User: How does this antibody Fv sit on its target, a ribosomal protein eL8/eL30/eS12/Gadd45 domain-containing protein from Bacillota?

Starting design: VH: EVQLVESGGGLVQPGGSLRLSCAASGFRFSFHAMNWVRQAPGKGLEWVGEIGNKFLGGTTHYAESVKGRFTISRDDSKNSLYLQMNSLKTEDTAVYYCARLANVPLEDGYLIPVMDPWGQGTTVTVSS VL: DIVMTQTPLSLSVTPGQPASISCKSSQSLVNSGGQSFLNWVLQKPGQSPQRLIYEASNRFSGVPDRFSGSGSGTDFTLKISRVEAEDVGVYYCMQVRKGYTFGQGTKLEIK

Target: MSLDEIRNCNSKVIGTKQVKKAITKGLTKKVYIASDAEPHIINSLVETCKAHQTNYEMVEKMELLGSACGIDVGSATVALLYD

Backbone model:
């Protein structure tokens, strides 16, 4: 598994609400979702991605997504946007 | 307290080699990309290179002026960043800073890269 | 490569008077979401660089409100409404959209 796309993308969005907003606007090229996030958060993000035909990938832990984004806290999701 | 401390600077002849270290404390070092930035005497800041965190494969990127001569590495178990400098030239004379890359989230969730903190710097002099 | 150009390179200001520093980039620093990938950094005499402003206009915690940033696209400005003695140093704009590039720096001095 490679998270290099996260590092190489300068346009990133975190936060469940903000990521869903980006998905519905058609701005996202890929969404990462942490498997250890709360189930209702995971289900809501997956349903949103499917409804908008947005590419997504599961990552084992919120800590991995936080670290890939260079923040000191875990993140349930990260969206990579078209630049 | 978040802190970066560089060491290993000194006087070296052209064509020589030198290895700089940067010791990090007070934050999750393994979560952050790390950078080297230099400042020649009386000049402005110049980015030297970056190493990604281990979750992103530890990939490195370099300024064209140092590519092929400088190598950035890190040891997350020691919270340490390194710069190996080979084939040194007089124009490499500078104060060398290490800097942490942090991403600042905006209210709309976008991330903006910021270098913070910076170390105190270590001086490299390349002279005959 | 994105080239960053600052003007002026040196500025001498009477205390209490305003200061203004221009930063221009050779390419747009705005992404598709409208965010400006432009930061400002201050290096006080004898010190290492320190954070000042991110995303063109946002002050970091602890930065006095007399500092303000503005601009978009390729043209950015840093203003100090009333210069104080502690503001002496070299101010750098820094693009963070494609790698990292600093402007040449603007040295602010007190008359």
């Amino acid at each position: 598994m490679s998270l290099d796309e996260i590092r190489n993308c300068n346009s990133k969005v975190i936060g469940t609400k903000q990521v869903k907003k980006a998905i519905t606007k058609g701005l996202t090229k890929k969404v990462y979702i942490a498997s250890d996030a709360e189930p209702h958060i995971i289900n809501s993000l997956v349903e949103t991605c499917k409804a908008h035909q947005t590419n997504y990938e599961m990552v084992e832990k919120m800590e991995l997504l936080g670290s890939a984004c260079g923040i000191d806290v875990g993140s349930a999701t990260v969206a990579l946007l078209y630049d | 307290e978040v802190q970066l401390v560089e060491s290993g600077g000194g006087l070296v002849q052209p064509g020589g080699s030198l290895r700089l270290s940067c010791a990090a404390s007070g934050f999750r070092f393994s979560f952050h990309a790390m950078n080297w930035v230099r400042q020649a005497p009386g000049k402005g800041l110049e980015w030297v290179g970056e190493i990604g965190n281990k979750f992103l494969g530890g990939t490195t990127h370099y300024a064209e002026s140092v590519k092929g001569r400088f190598t950035i590495s890190r040891d997350d178990s020691k919270n340490s960043l390194y710069l190996q400098m080979n084939s040194l030239k007089t124009e490499d004379t500078a104060v060398y800073y290490c800097a942490r890359l942090a991403n600042v989230p905006l209210e709309d969730g976008y991330l903006i890269p910021v270098m913070d903190p910076w170390g105190q710097g270590t001086t490299v002099t390349v002279s005959s | 490569d994105i080239v960053m150009t600052q003007t002026p390179l040196s500025l001498s200001v009477t205390p209490g008077q305003p200061a203004s520093i221009s930063c221009k980039s050779s390419q747009s620093l705005v992404n598709s979401g409208g965010q400006s990938f432009l930061n400002w950094v201050l290096q006080k005499p004898g010190q290492s660089p320190q954070r000042l402003i991110y995303e063109a206009s946002n002050r970091f915690s602890g930065v006095p409100d007399r500092f303000s940033g503005s601009g978009s696209g390729t043209d950015f400005t840093l203003k100090i409404s009333r210069v104080e003695a502690e503001d002496v140093g070299v101010y750098y704009c820094m693009q963070v959209r494609k790698g990292y590039t600093f402007g040449q720096g603007t040295k602010l001095e007190i008359k």

Reply: All structures and binding effects here are predicted by computation, not measured in a laboratory. Residues are numbered sequentially along each chain, without an antibody numbering scheme.

CDR-H3 lies at the center, where heavy Asn103, Gly109 and Leu111 form backbone-to-backbone hydrogen bonds with target Gly70, Ile14 and Lys12, respectively. In CDR-H1, heavy Arg28 forms a salt bridge with target Glu63, and heavy His32 hydrogen-bonds to target Asp72. CDR-H2 covers the target helices bearing Arg7 and Ser67, while the light chain meets target Asn10, Ser11, Tyr82 and Asp83.

User: What does heavy E107D do?

Reply: Predicted binding is essentially unchanged, so the starting design stays. Glutamate and the shorter aspartate both just graze target Gln18 from CDR-H3, which suggests that the acid's reach matters little.

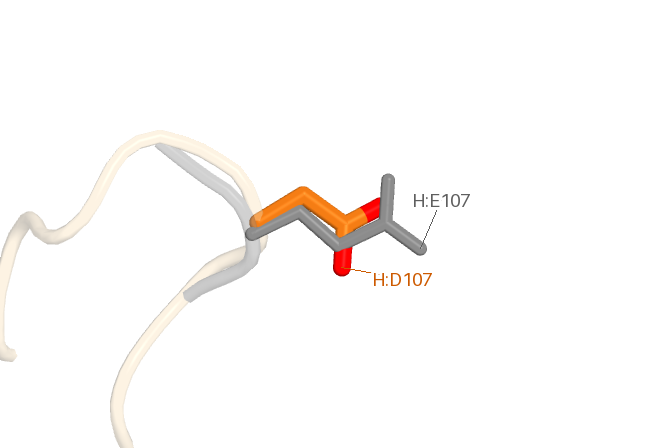
Heavy E107D, with the old side chain gray and the new one orange; target residues, blue in close-ups, are too distant to appear here. In every panel, a dashed line is a polar contact in that particular model; the text goes by what most predictions agree on, which may be fewer bonds.

User: What about heavy R100Y with light N31K?

Reply: This variant is predicted to bind worse and is dropped. Originally, heavy Arg100 brushes target Asp72 and light Asn31 hydrogen-bonds to target Ser11. The variant cannot be placed reliably on the target, so its contacts are unknown, and neither mutation can be blamed alone.

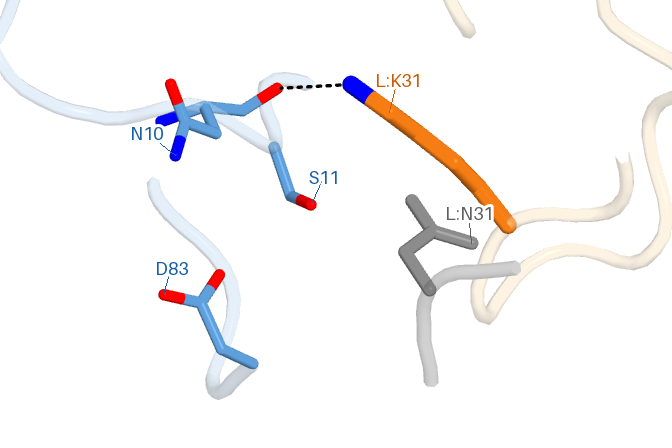
Light N31K beside target Asn10, Ser11 and Asp83.

User: And heavy E107H?

Reply: It is level with the start by the score and is not kept. Histidine, like glutamate, only skims target Gln18, so a negative charge seems unnecessary here.

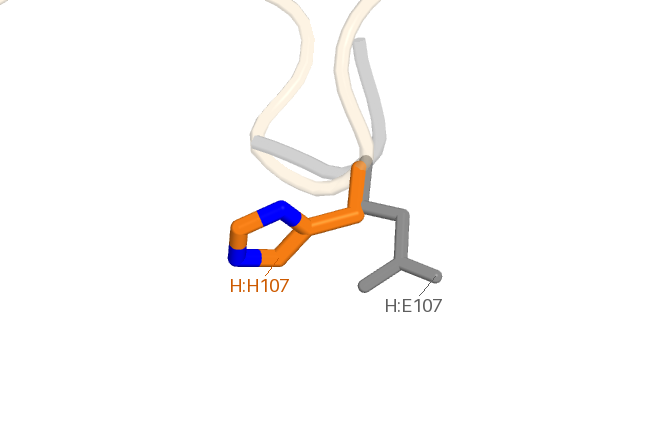
Heavy E107H, with no target residue near enough to draw.

User: How does heavy F55V fare?

Reply: It is predicted to boost binding greatly, giving the best design so far. In CDR-H2, heavy Phe55 rests against target Leu64 and Ser67, whereas valine sits against Ser67 and Ala68 of the same helix. Heavy Phe31 also gains contact with target Gly66. A compact, branched side chain probably fits this stretch of small residues better than a bulky ring.

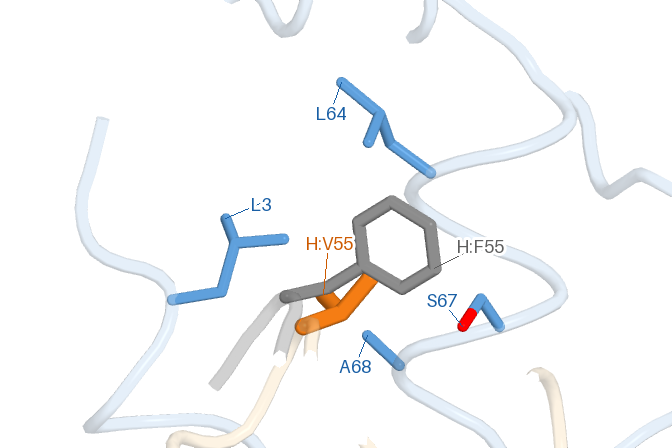
Heavy F55V with target Leu3, Leu64, Ser67 and Ala68.

User: With that valine in place, what does light S32H do?

Reply: It is computed to be about neutral, and serine stays. A hydrogen bond from CDR-L1 to the backbone of target Tyr82 gives way to histidine packing against target Asp83, apparently an even trade.

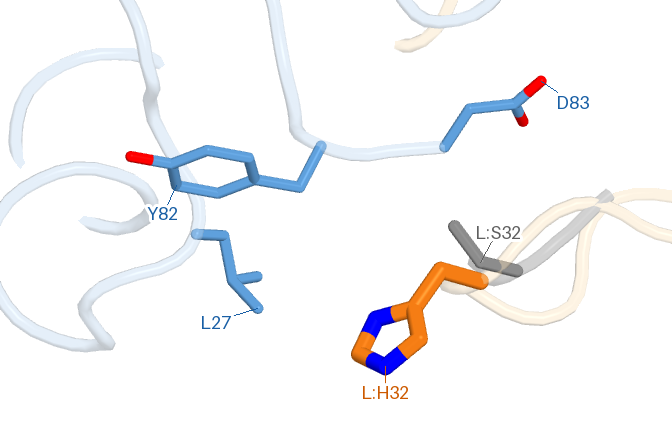
Light S32H near target Leu27, Tyr82 and Asp83.

User: What happens with heavy E107Y and light F37S?

Reply: The pair is predicted to diminish binding sharply and is discarded. Heavy Tyr107 hydrogen-bonds through its backbone to target Gln18, which the glutamate only grazed. Light Ser37 loses the phenylalanine's faint contact with target Asn10. Also gone are light Arg97's salt bridge to target Asp83 and light Asn31's hydrogen bond to target Ser11, though light Ser32 takes over the latter. The phenylalanine ring may brace the light-chain loops, but the two mutations' effects cannot be separated.

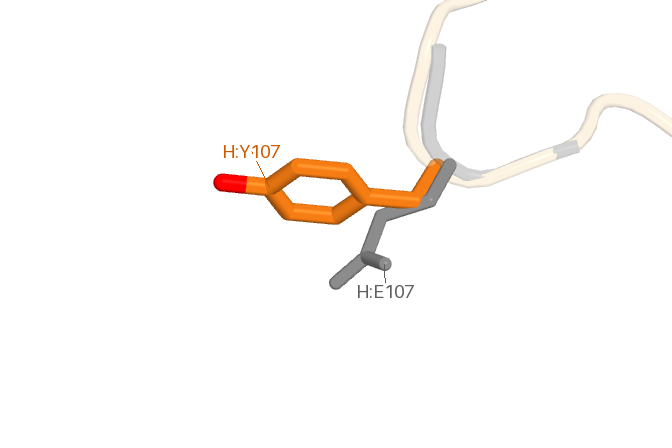
Heavy E107Y, with no target residue within drawing range.

User: What about heavy G109P?

Reply: It is far inferior by the score, so glycine stays. Heavy Gly109 pairs its backbone with that of target Ile14. Proline lacks an amide hydrogen and restricts backbone shape, either of which could disrupt the pairing. That remains an inference, since the variant has no dependable modelled pose.

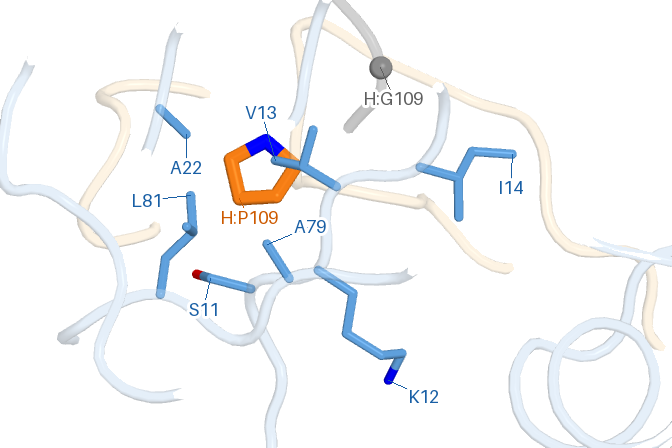
Heavy G109P laid onto the earlier design's pose, with target residues including Lys12, Val13 and Ile14.

User: And its neighbor, heavy Y110F?

Reply: This variant is predicted to bind better and becomes the best design so far, with heavy F55V retained. The ring still lies against target Val13 and Leu81 and now also meets target Ser11. Removing the hydroxyl plausibly lets it settle more comfortably on this largely nonpolar patch.

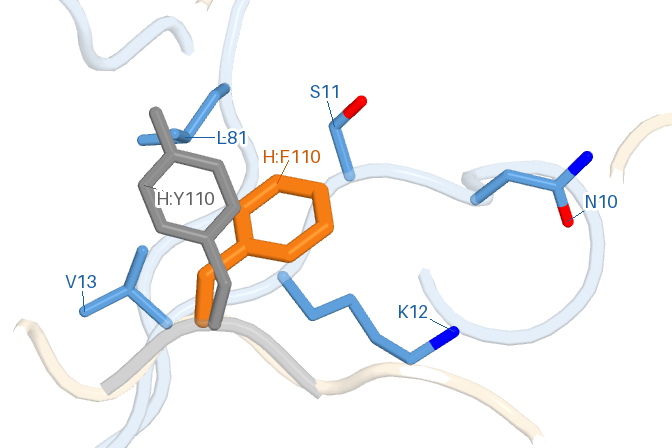
Heavy Y110F with target Asn10, Ser11, Lys12, Val13 and Leu81.

User: What does heavy D108L do?

Reply: It is computed to be strongly unfavorable and is rejected. Aspartate lightly touches target Val13 and Gln18; leucine does the same and also brushes target Lys21. Heavy Phe110 loses its contact with target Ser11, but contacts appear elsewhere, so these changes do not explain so large a drop. Perhaps aspartate supports the loop's shape or suits an exposed position better.

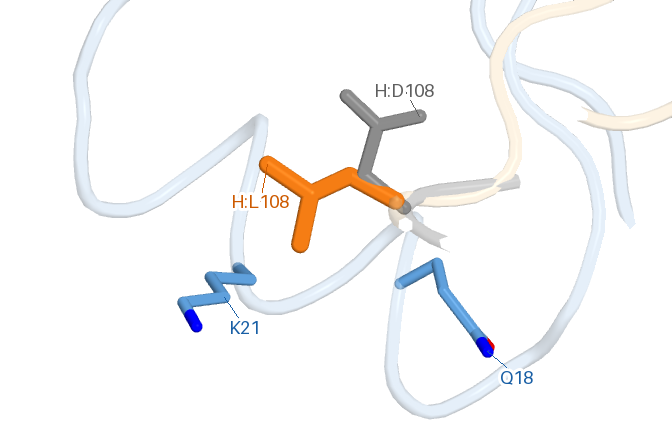
Heavy D108L near target Gln18 and Lys21.

User: How about heavy H32Y?

Reply: The variant is predicted to bind much worse, so histidine stays. Heavy His32 nestles against target Ile71 and hydrogen-bonds to target Asp72 and the backbone of target Gly70. Tyrosine still touches this loop and bonds to Asp72, but loses the Gly70 bond and Ile71 packing. A salt bridge that heavy Arg100 makes with target Asp72 in the best design so far also disappears. The larger ring probably disturbs a closely fitted polar network.

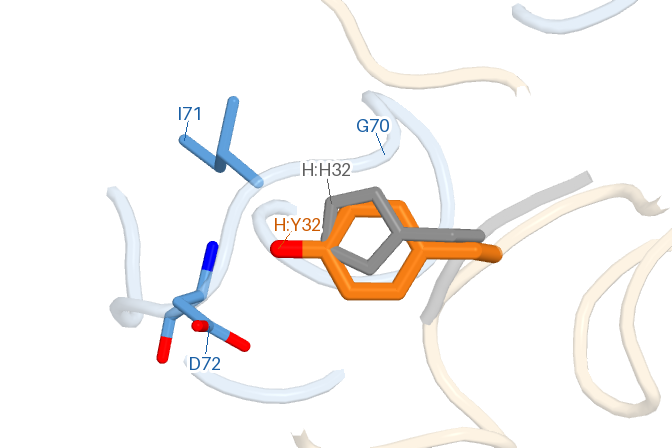
Heavy H32Y beside target Gly70, Ile71 and Asp72.

User: What is the effect of heavy G57L?

Reply: It is inferior by the score and is not kept. Glycine just reaches target Arg7, while leucine finds no lasting partner. Neighboring heavy Leu56 loses its backbone hydrogen bond to that arginine, and the links from heavy His32 to target Gly70 and heavy Arg100 to target Asp72 weaken. A side chain here may distort the CDR-H2 turn.

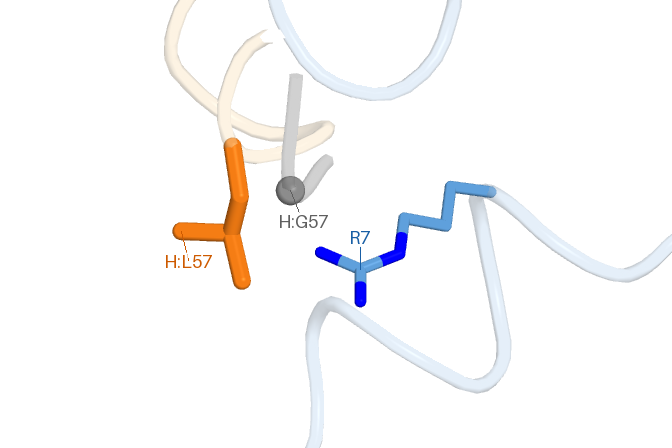
Heavy G57L with target Arg7.

User: And heavy F110R?

Reply: Arginine is predicted to diminish binding, so phenylalanine remains. Packing against target Ser11, Val13 and Leu81 gives way to glancing contacts with target Lys12, Val13 and Leu81. Tyrosine and phenylalanine both pack here, suggesting that the patch prefers an aromatic ring to a flexible, charged chain.

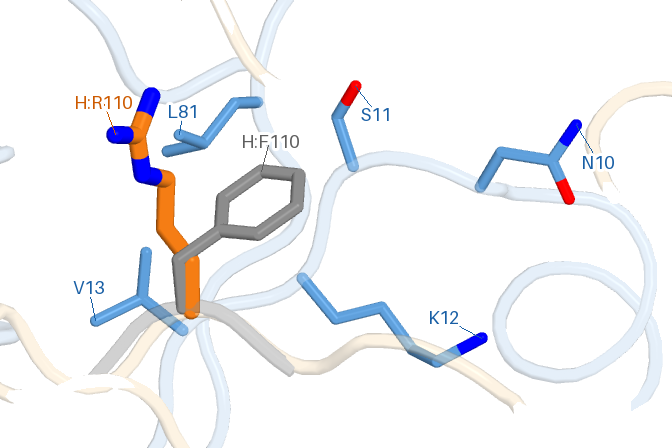
Heavy F110R with target Asn10, Ser11, Lys12, Val13 and Leu81.

User: What about heavy G57E?

Reply: This mutation is computed to be unfavorable and is dropped. Glutamate gives up glycine's slight contact with target Arg7 and forms no salt bridge despite the opposite charge. With both a nonpolar and an acidic replacement faring poorly, glycine's backbone freedom is probably what matters.

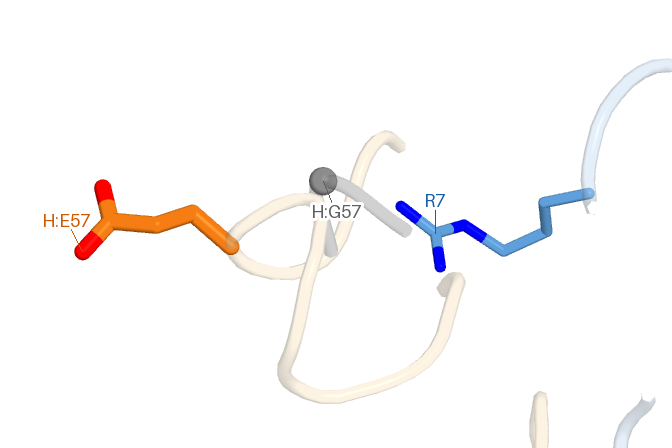
Heavy G57E with target Arg7.

User: How do heavy L56S and light Q35H do together?

Reply: The variant is predicted to bind worse, and neither mutation is kept. Heavy Leu56 packs against target Arg7 and Ala68 and hydrogen-bonds to the arginine through its backbone; serine keeps only the arginine packing. Light position 35 has no stable target contact with either residue. Lost nonpolar coverage is a plausible cause, though this pair does not isolate it.

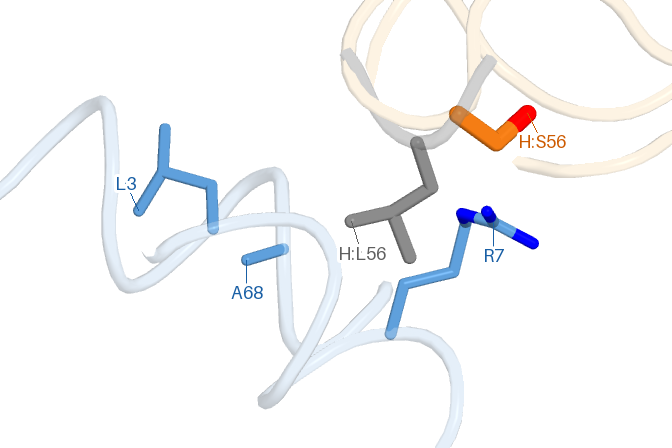
Heavy L56S near target Leu3, Arg7 and Ala68.

User: What does heavy N53T do?

Reply: Predicted binding stays about the same, and asparagine is retained. Its hydrogen bond to the backbone of target Ser67 becomes a faint touch with threonine. That bond seems to add little, perhaps because water can satisfy the same groups.

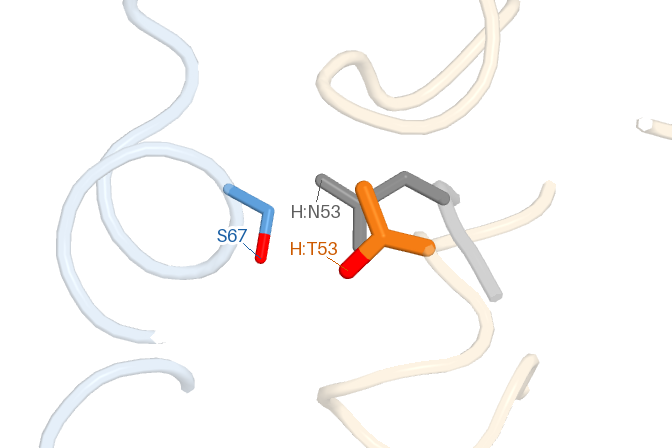
Heavy N53T beside target Ser67.

User: And heavy L56E?

Reply: By the score it is inferior, so leucine stays. Glutamate still lies against target Arg7 and adds a salt bridge, but loses the backbone hydrogen bond to it and the packing with target Ala68. Serine loses those same contacts, which suggests that leucine's nonpolar fit is worth more than a charge pair.

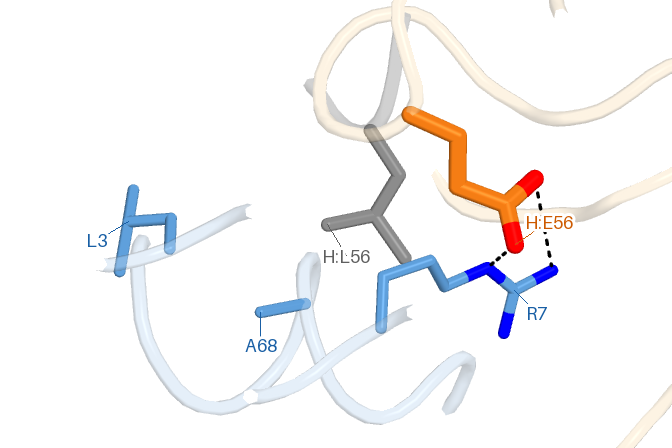
Heavy L56E near target Leu3, Arg7 and Ala68.

User: What happens with heavy R28H/H32Y?

Reply: The combination is computed to be highly unfavorable and is discarded. Heavy His28 loses arginine's salt bridge to target Glu63 and only grazes target Asp72. Heavy Tyr32 again keeps a bond to target Asp72 while losing the bond to target Gly70 and packing with target Ile71. Heavy H32Y alone carries a large predicted penalty, so the share due to heavy R28H is unclear.

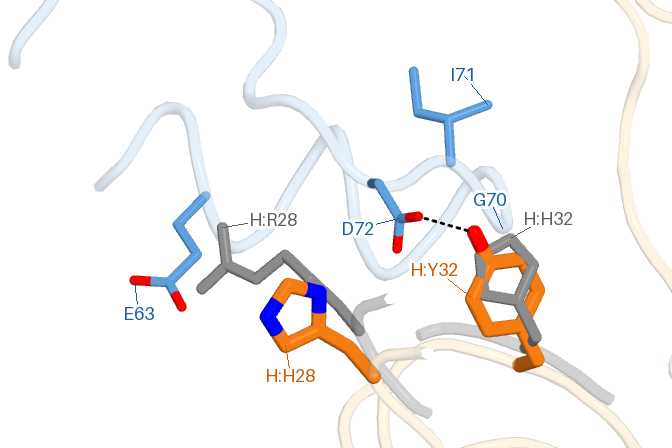
Heavy R28H/H32Y with target Glu63, Gly70, Ile71 and Asp72.

User: How about heavy G52L with light G33H?

Reply: Together they are predicted to boost binding, making this the best design so far. Neither glycine holds a steady target contact. Heavy Leu52 now packs against target Arg7, while light His33 lies against target Leu27 and Leu81 and hydrogen-bonds to the backbone of target Tyr82. Light Phe37 gains packing with target Asn10, although heavy Leu56 loses its backbone bond to target Arg7. Both new side chains appear to fill unused space, but neither can be credited alone.

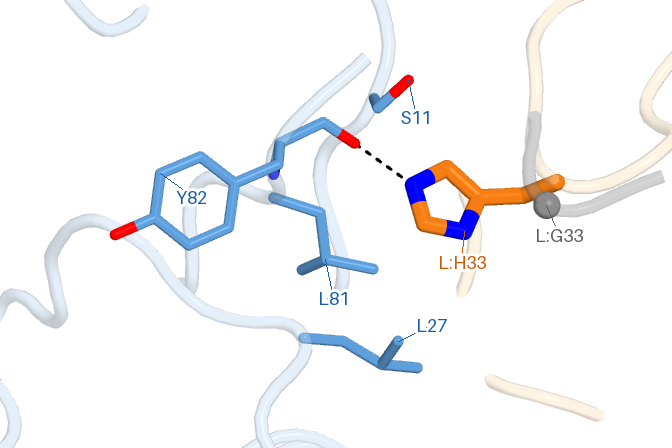
Light G33H with target Ser11, Leu27, Leu81 and Tyr82.

User: Which design is best overall?

Reply: The one carrying heavy G52L/F55V/Y110F and light G33H. It is predicted to bind far better than the start, and its interface is modelled with confidence.

Final design: VH: EVQLVESGGGLVQPGGSLRLSCAASGFRFSFHAMNWVRQAPGKGLEWVGEILNKVLGGTTHYAESVKGRFTISRDDSKNSLYLQMNSLKTEDTAVYYCARLANVPLEDGFLIPVMDPWGQGTTVTVSS VL: DIVMTQTPLSLSVTPGQPASISCKSSQSLVNSHGQSFLNWVLQKPGQSPQRLIYEASNRFSGVPDRFSGSGSGTDFTLKISRVEAEDVGVYYCMQVRKGYTFGQGTKLEIK

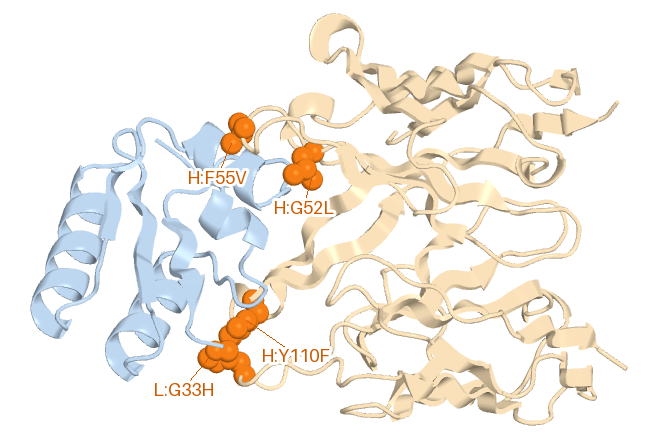
The whole final complex, with the target pale blue, the binder pale orange and side chains that differ from the start as orange spheres.

User: So what does this target want from a binder?

Reply: The predictions favor a CDR-H3 that pairs with the target backbone through heavy Asn103, Gly109 and Leu111, retains heavy Asp108, and lays heavy Phe110 over target Val13 and Leu81. Around the target loop from Gly70 to Asp72, they favor the compact, polar ring of heavy His32.

In CDR-H2 they favor aliphatic packing, with heavy Val55 against target Ser67 and Ala68, heavy Leu56 against target Arg7 and Ala68, and flexible heavy Gly57 alongside. Heavy Leu52 and light His33 are favored as a pair, extending an interface in which light Asn31, Phe37 and Arg97 hold target Ser11, Asn10 and Asp83.

Heavy positions 53 and 107 and light position 32 tolerate the single mutations tried. On the heavy chain, the predictions argue against proline at 109, leucine at 108, tyrosine at 32, a bulky ring at 55, a side chain at 57, and charge in place of nonpolar packing at 56 or 110.